# A nanobody against acyl carrier protein

Let us begin with the surface our nanobody covers on its target, acyl carrier protein. A helix runs through it, offering small side chains among histidine, lysine and glutamates, and the neighboring loops mix polar and hydrophobic residues.

Here is the target: MPETIEERVLKVIAKTQRIPVETVTPQSSFEELGIDSMDSINILFDLESEFEVEIDDEQARHIRYVHEMIAGVTKLLEAKEKASQES

And here is our starting nanobody: QVQLQESGGGLVQAGGSLRLSCAVSGSTSSISLTGWYRQAPGKQREFVASILDAGETFYRDSVKGRFTISRDNAKNTVYLQMNSLKPEDTAVYYCNALEFLSAGFSSSDDYWGQGTQVTVSS

This is the structural model for those sequences.
């Protein structure tokens, strides 16, 4: 079965931060994981590549929790799918 | 302008259930993610559950299978059904709402309720 969006986001965060994937959970805060604003920007770049979406990096400063990244990617993919179906 | 009002907290015996409500009012059309956080005295606020406008849900691992987040769009209300409550669930529970801007994840405009106390006695 293909990996879920959640699983893929958790793996990207773990890979970018070079931490074990099992330490990254939806409830994890960026503060707890030691993820600062520059780290968040780098994670967003890697998420753009993984999911082939565009993410405004000005928003990196507002993300506090891993579940917010998962939710944001999910919403961007929903919008991308809807636009593709309408064109 | 978005306003959040929590209700449904209280005192309950371990093993019991409560349902929290978060009534969302104001300019709600851009709210994309609504959720619950909790904070016990002397501890940091922690994520509990969240729900997207399209209905996908996310949970803290320690509450999966016990808590269910849901939304009633007709009432603009998000619920947290809390079953099999444990003393460690004792906290003030806060509702939070986020706007996702069209090109990004979240705006600077997140909204918080004032909190509702949940106390689980052993």
């Amino acid at each position: 079965m293909p990996e879920t969006i959640e699983e893929r986001v958790l793996k990207v965060i773990a890979k970018t931060q070079r931490i074990p994937v099992e330490t990254v959970t939806p409830q994890s805060s960026f503060e707890e994981l030691g993820i600062d604003s520059m780290d968040s920007i780098n994670i967003l770049f890697d998420l753009e590549s993984e999911f082939e979406v565009e993410i405004d990096d000005e928003q990196a400063r507002h993300i506090r929790y891993v579940h917010e990244m998962i939710a944001g990617v999910t919403k961007l993919l929903e919008a991308k799918e809807k636009a593709s179906q309408e064109s | 302008q978005v306003q959040l009002q929590e209700s449904g907290g209280g005192l309950v015996q371990a093993g019991g259930s409560l349902r929290l409500s978060c009534a969302v009012s104001g300019s709600t059309s851009s709210i994309s993610l609504t959720g619950w956080y909790r904070q016990a005295p002397g501890k940091q606020r922690e994520f509990v559950a969240s729900i997207l406008d399209a209905g996908e849900t996310f949970y803290r691992d320690s509450v999966k299978g016990r808590f269910t987040i849901s939304r009633d769009n007709a009432k603009n209300t998000v619920y947290l059904q809390m079953n099999s409550l444990k003393p460690e669930d004792t906290a003030v529970y806060y509702c939070n709402a986020l706007e996702f801007l069209s090109a990004g994840f979240s705006s600077s405009d997140d909204y918080w309720g004032q909190g509702t106390q949940v106390t689980v006695s052993s």

Every structure and outcome you will meet comes from computer prediction, with no laboratory measurement behind it. Numbering runs sequentially along each chain and follows no antibody scheme. Each trial alters the current lead, the best binder so far.

## Trial 1

We start in CDR2 with p.Glu56Thr, where the glutamate just grazes target Thr74. What this substitution does to predicted binding is leave it as is. Threonine only brushes target Thr74 and Glu78, so the position probably contributes little. We keep glutamate.

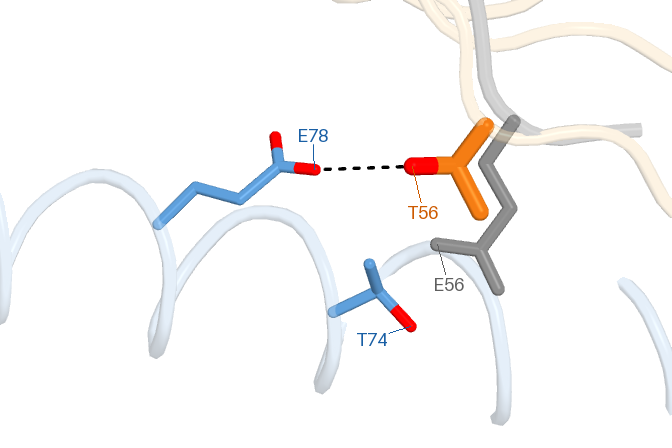
Here is p.Glu56Thr, with the old side chain gray, the new one orange, and target Thr74 and Glu78 blue. These views use one predicted model apiece and draw its polar contacts as dashes; the text counts only contacts that most of the models share.

## Trial 2

Next comes p.Leu52Met, at a CDR2 leucine resting on target Ala71 and Thr74. Relative to the current lead, it seems in the model to favor complex formation. Methionine keeps both partners, and its flexible chain may fit the helix more comfortably. We carry it forward.

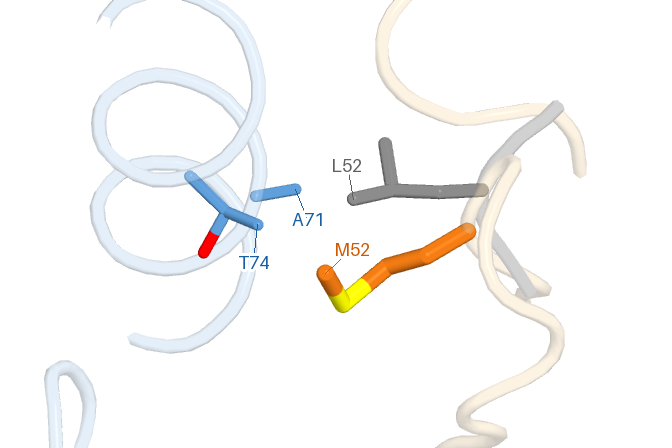
We see p.Leu52Met beside target Ala71 and Thr74.

## Trial 3

Now take p.Ser32Lys, p.Tyr59Gln and p.Ser107Ala, one in each CDR. Ser32 lies against target Ala71 and Lys75, Tyr59 grazes target Gln27, and Ser107 skims target Asp56, Glu58 and Gln59. For this variant, predicted affinity declines.

Lys32 keeps only target Lys75, position 59 loses steady contact, and Ala107 brushes target Gln59 and His62, while binder Phe105 gains target Val73. The two lysines may repel each other, but we cannot single out one substitution.

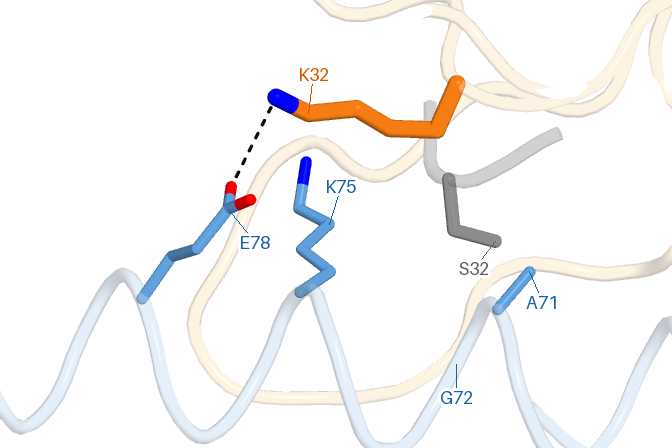
This is p.Ser32Lys with target Ala71, Gly72, Lys75 and Glu78.

## Trial 4

In CDR3, p.Phe100Lys replaces a ring nestled against target Gln59, Ile63 and Gly72. The variant is predicted to bind far less avidly than the current lead. No reliable arrangement of the complex emerges; presumably this largely nonpolar site suits a ring better than a charged chain.

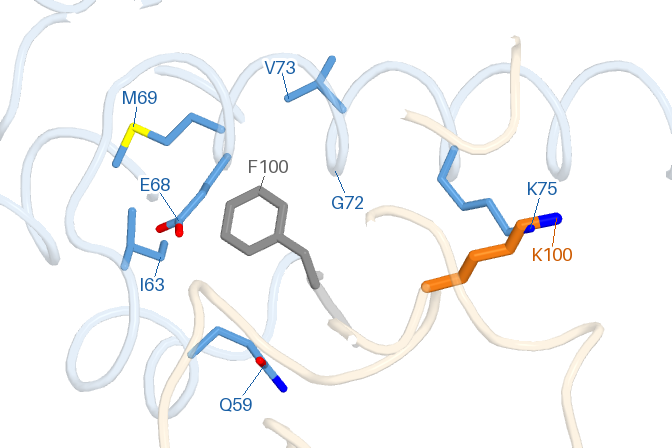
Overlaid on the earlier pose, p.Phe100Lys appears near target Gln59, Ile63 and Gly72.

## Trial 5

Consider p.Asp53Gln, at a CDR2 aspartate forming a salt bridge with target Lys75. What it does to modelled binding is weaken it. Neutral glutamine hardly reaches that lysine, so the lost charge pairing, with nothing to compensate, is the likely cost.

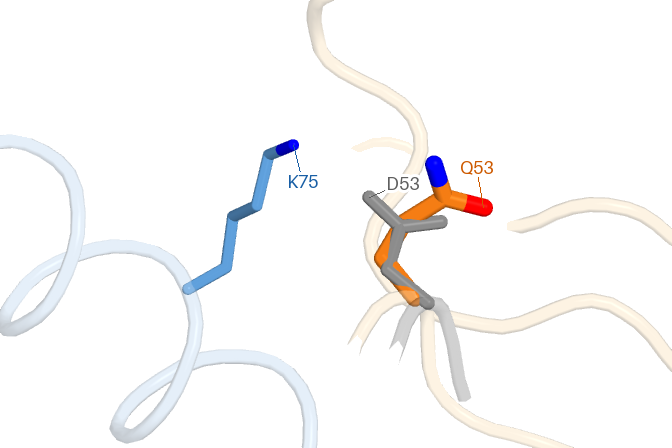
Here p.Asp53Gln is drawn with target Lys75.

## Trial 6

With p.Ser107Asn we change only the CDR3 serine that skims target Asp56, Glu58 and Gln59. Relative to the current lead, predicted complex formation seems unaffected. Asparagine finds no lasting partner, suggesting those light contacts are dispensable. Serine stays.

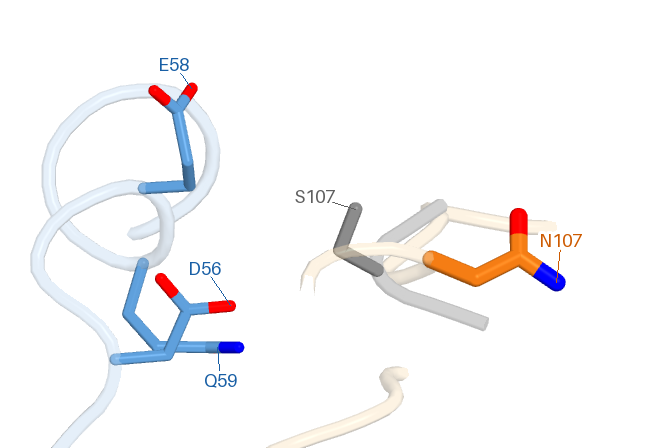
We see p.Ser107Asn with target Asp56, Glu58 and Gln59.

## Trial 7

Back in CDR2, p.Phe58Arg replaces a ring lying against target Pro26 and His67. For this variant, computed affinity declines steeply. The binder cannot be placed with confidence, and I suspect a flexible cation poorly replaces a flat face between those two target rings.

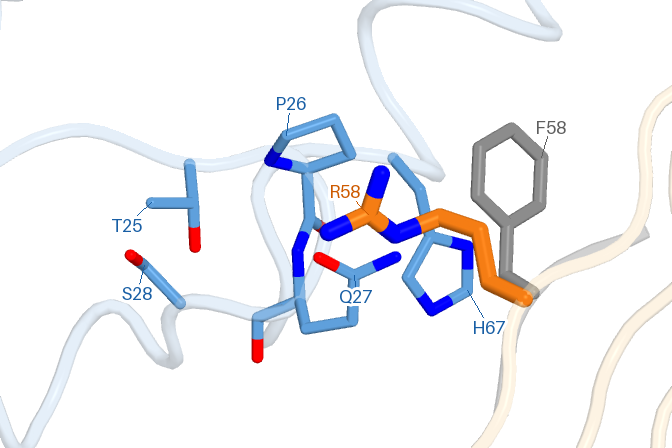
Overlaid on the earlier pose, p.Phe58Arg appears near target Pro26, Gln27 and His67.

## Trial 8

The substitution p.Phe58Asn offers the same target pair, Pro26 and His67, a small neutral amide. The variant is expected to bind much less avidly than the current lead. Again the placement is uncertain. Since charged and neutral replacements both suffer, the missing ring probably matters most.

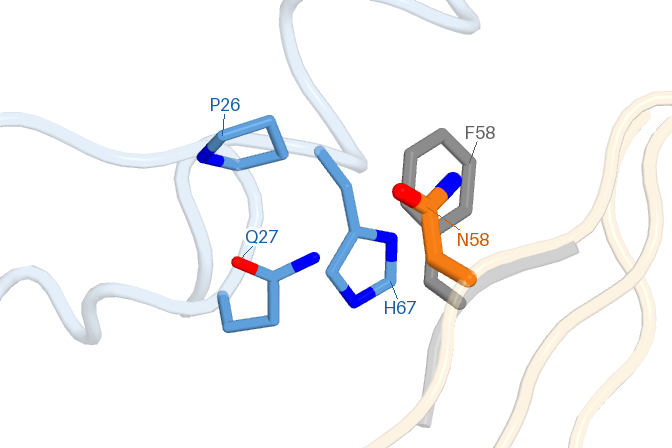
This is p.Phe58Asn with target Pro26, Gln27 and His67.

## Trial 9

In CDR3, p.Leu98Ser shortens a side chain that leans on target Glu68. Its predicted effect on binding is to weaken it. Serine scarcely meets that glutamate, which also loses its hydrogen bond with binder Tyr37 and ends up near the like charge of binder Asp110. Leucine's bulk may keep this neighborhood organized.

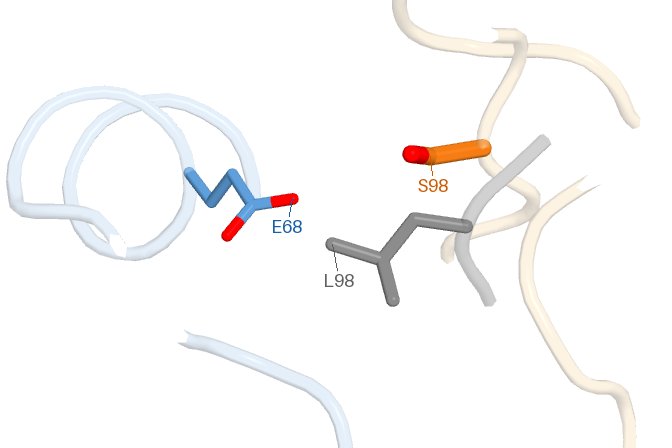
Here is p.Leu98Ser beside target Glu68.

## Trial 10

Three CDR3 substitutions arrive together: p.Glu99Arg, p.Ser107His and p.Asp110Leu. The old contacts are all light: Glu99 with target Gln59, Ser107 with target Asp56, Glu58 and Gln59, and Asp110 with target His62. Relative to the current lead, the trio seems to disfavor the modelled complex.

Arg99 still grazes target Gln59, His107 has no stable partner, and Leu110 settles against target His62. These contacts do not explain the decline.

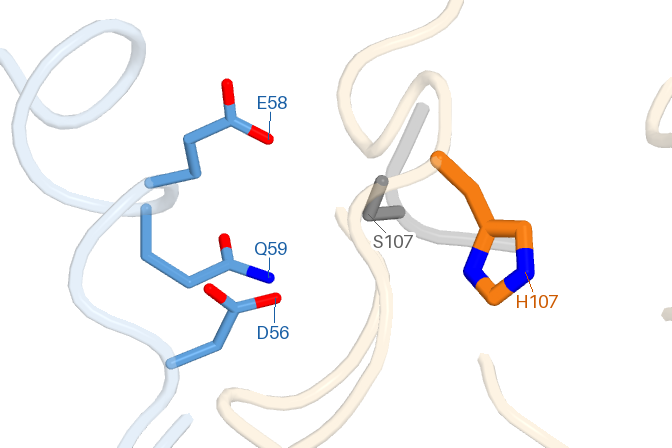
We see p.Ser107His with target Asp56, Glu58 and Gln59.

## Trial 11

Now combine p.Met52Phe, p.Phe58His and p.Phe100Tyr. Met52 covers target Ala71 and Thr74, Phe58 meets target Pro26 and His67, and Phe100 meets target Gln59, Ile63 and Gly72. For this variant, predicted affinity falls sharply. We get no trustworthy complex and cannot apportion blame, but aromatic character alone appears insufficient across these positions.

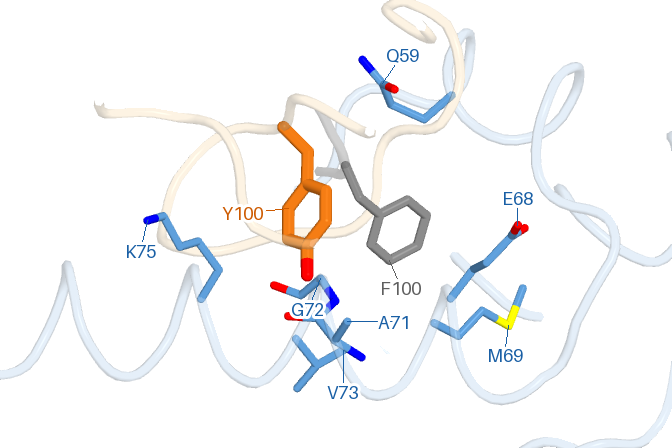
Overlaid on the earlier pose, p.Phe100Tyr appears near target Gln59, Met69 and Gly72.

## Trial 12

With p.Ser107Pro we revisit the serine skimming target Asp56, Glu58 and Gln59. The variant is predicted to bind less avidly than the current lead. Proline holds no steady contact, but neither does the tolerated asparagine, so a constrained CDR3 backbone is the likelier cause.

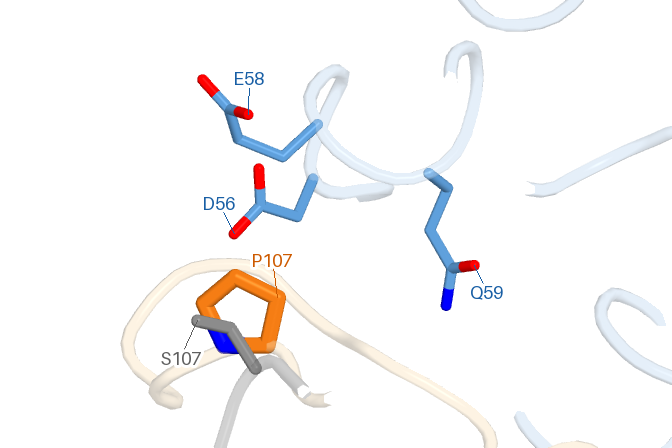
This is p.Ser107Pro with target Asp56, Glu58 and Gln59.

## Trial 13

Next, p.Leu33Glu in CDR1 joins p.Asp53Ser and p.Ala54Ser in CDR2. Leu33 rests on target Glu68 and Ala71, Asp53 pairs with target Lys75, and Ala54 grazes target Glu78. What these substitutions do to predicted binding is strengthen it, and all three enter the current lead.

Glu33 keeps target Ala71 and both touches and hydrogen-bonds to target His67, which loses its bond with binder Ser50. Ser53 brushes target Lys75 and Glu78, and Ser54 brushes target Thr74 and Glu78. The new histidine contact may outweigh the lost salt bridge and Glu33's closeness to acidic target Glu68, though no variant isolates it.

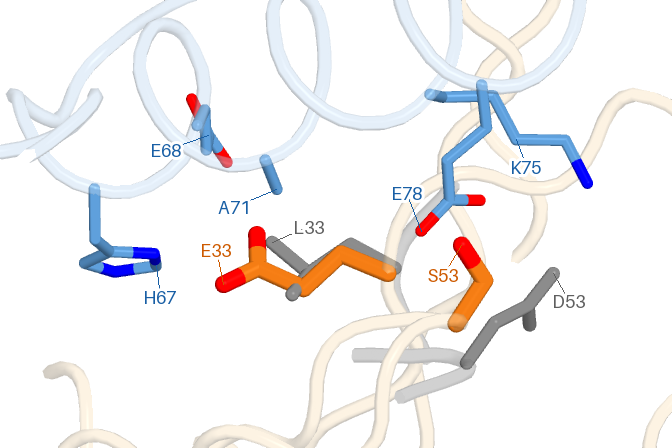
Here are p.Leu33Glu and p.Asp53Ser with target His67, Glu68, Ala71, Lys75 and Glu78.

## Trial 14

Take p.Ser32Trp, p.Met52Leu and p.Ser108Arg. Ser32 meets target Ala71 and Lys75, and Met52 meets target Ala71 and Thr74. In CDR3, Ser108 hydrogen-bonds to target Gln59 and makes a backbone hydrogen bond with target His62. Relative to the current lead, this set seems to strongly disfavor predicted complex formation.

No dependable geometry results. Two bulky newcomers may crowd the interface, and leucine reverses an earlier gain.

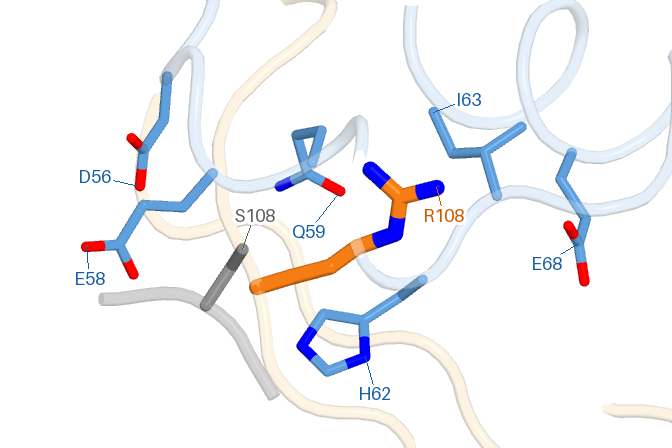
Overlaid on the earlier pose, p.Ser108Arg appears near target Asp56, Gln59 and His62.

## Trial 15

The substitution p.Phe100Ile changes a ring that now contacts target Ile55, Gln59, Ile63, Gly72 and Leu76. For this variant, modelled affinity drops a long way.

Isoleucine retains only target Gly72 and Leu76. Two backbone hydrogen bonds also vanish, from binder Leu101 to target Asp56 and from binder Ala103 to target Glu54. Hydrophobicity apparently is not enough; the ring's reach may anchor the whole loop.

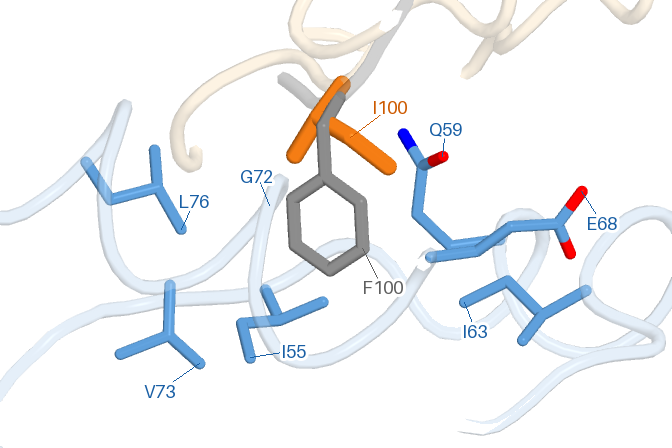
We see p.Phe100Ile with target Ile55, Gln59, Ile63, Gly72 and Leu76.

## Trial 16

Now p.Ser108Lys replaces the serine hydrogen-bonded to target Gln59 and His62. The variant is expected to bind less avidly than the current lead.

Lysine merely grazes target Gln59. Binder Ala103 loses its backbone bond to target Glu54, and binder Asp110 comes off target His62, although framework Asp61 gains a hydrogen bond to target Gln27. A small hydroxyl-bearing residue probably lets CDR3 sit closer.

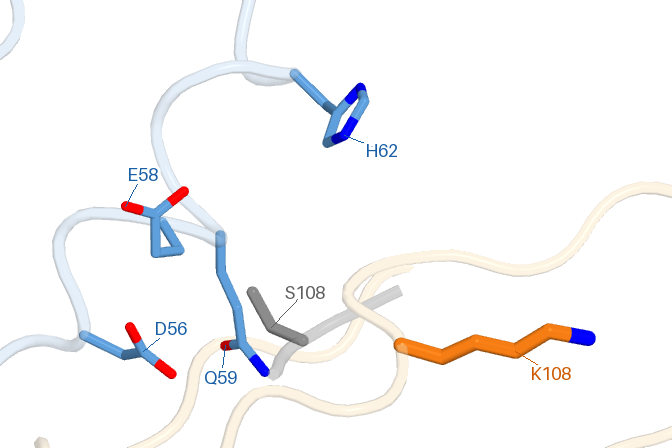
This is p.Ser108Lys with target Asp56, Glu58, Gln59 and His62.

## Trial 17

In CDR1, p.Ser32Ala removes the hydroxyl from a residue lying against target Ala71 and Lys75. Its computed effect on binding is to strengthen it, so we keep it. The partners are unchanged; perhaps a methyl group is easier to bury here than a hydroxyl.

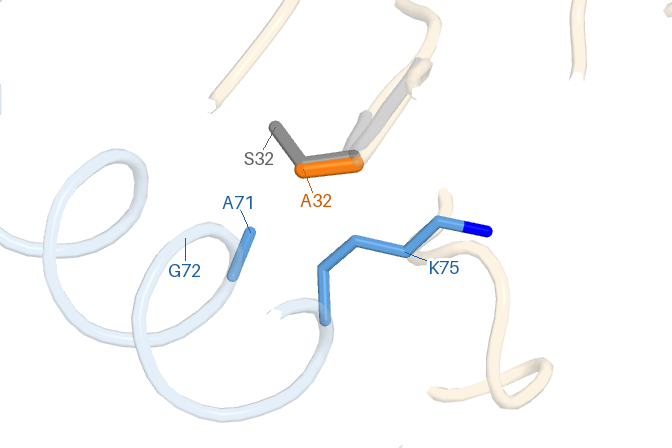
Here is p.Ser32Ala beside target Ala71, Gly72 and Lys75.

## Trial 18

Consider p.Ile31Pro and p.Glu33Phe in CDR1, with p.Tyr59His in CDR2. Ile31 grazes target Lys75, Tyr59 grazes target Gln27, and Glu33 hydrogen-bonds to target His67 beside target Glu68 and Ala71. Relative to the current lead, the combination seems to heavily disfavor the predicted complex.

The binder's position is left unresolved. Losing the histidine bond or distorting CDR1 with proline could each contribute.

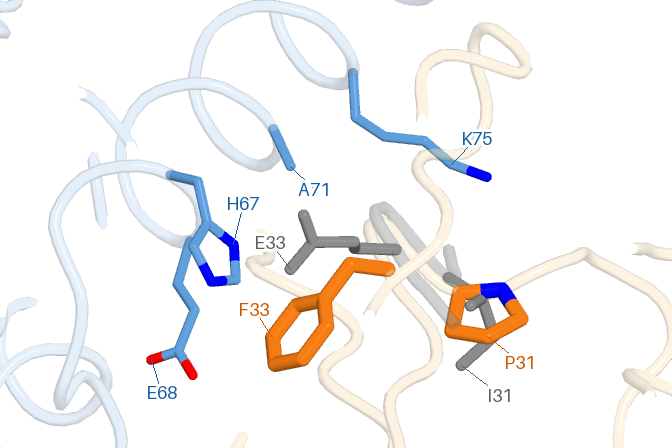
We see p.Glu33Phe and p.Ile31Pro with target His67, Glu68, Ala71 and Lys75.

## What this target wants

Our best design carries p.Ser32Ala, p.Leu33Glu, p.Leu52Met, p.Asp53Ser and p.Ala54Ser. It is predicted to bind far better than the start, with a confidently modelled interface.

Here is its sequence: QVQLQESGGGLVQAGGSLRLSCAVSGSTSSIAETGWYRQAPGKQREFVASIMSSGETFYRDSVKGRFTISRDNAKNTVYLQMNSLKPEDTAVYYCNALEFLSAGFSSSDDYWGQGTQVTVSS

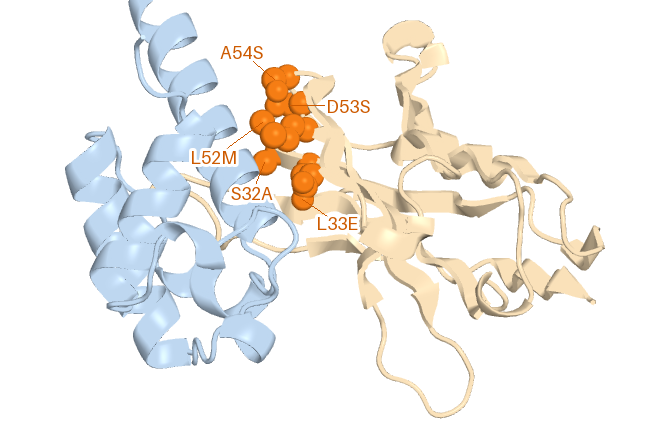
The whole complex shows the target in pale blue and the binder in pale orange, with changed side chains as orange spheres.

So what should you take home? Above all, the predictions favor two binder phenylalanines: Phe58 against target Pro26, His67 and Ile70, and Phe100 among target Ile55, Gln59, Ile63, Gly72 and Leu76. Around target Ala71, they favor a small nonpolar residue at binder position 32 and a flexible methionine at 52, with Leu98 covering target Glu68 nearby.

Polar contacts complete the modelled fit. Binder Ser108 bonds to target Asp56, Gln59 and His62, while the CDR3 backbone pairs with target Glu54 and Asp56. Binder Glu33 bonds to target His67 and Ser53 to target Glu78, though these two are supported only as a package with Ser54.

The predictions argue against replacing either phenylalanine, shrinking Leu98 to serine, putting long cations at 108 or proline at 107, and giving up the salt bridge at 53 without compensation. More tentatively, they discourage bulk at 32.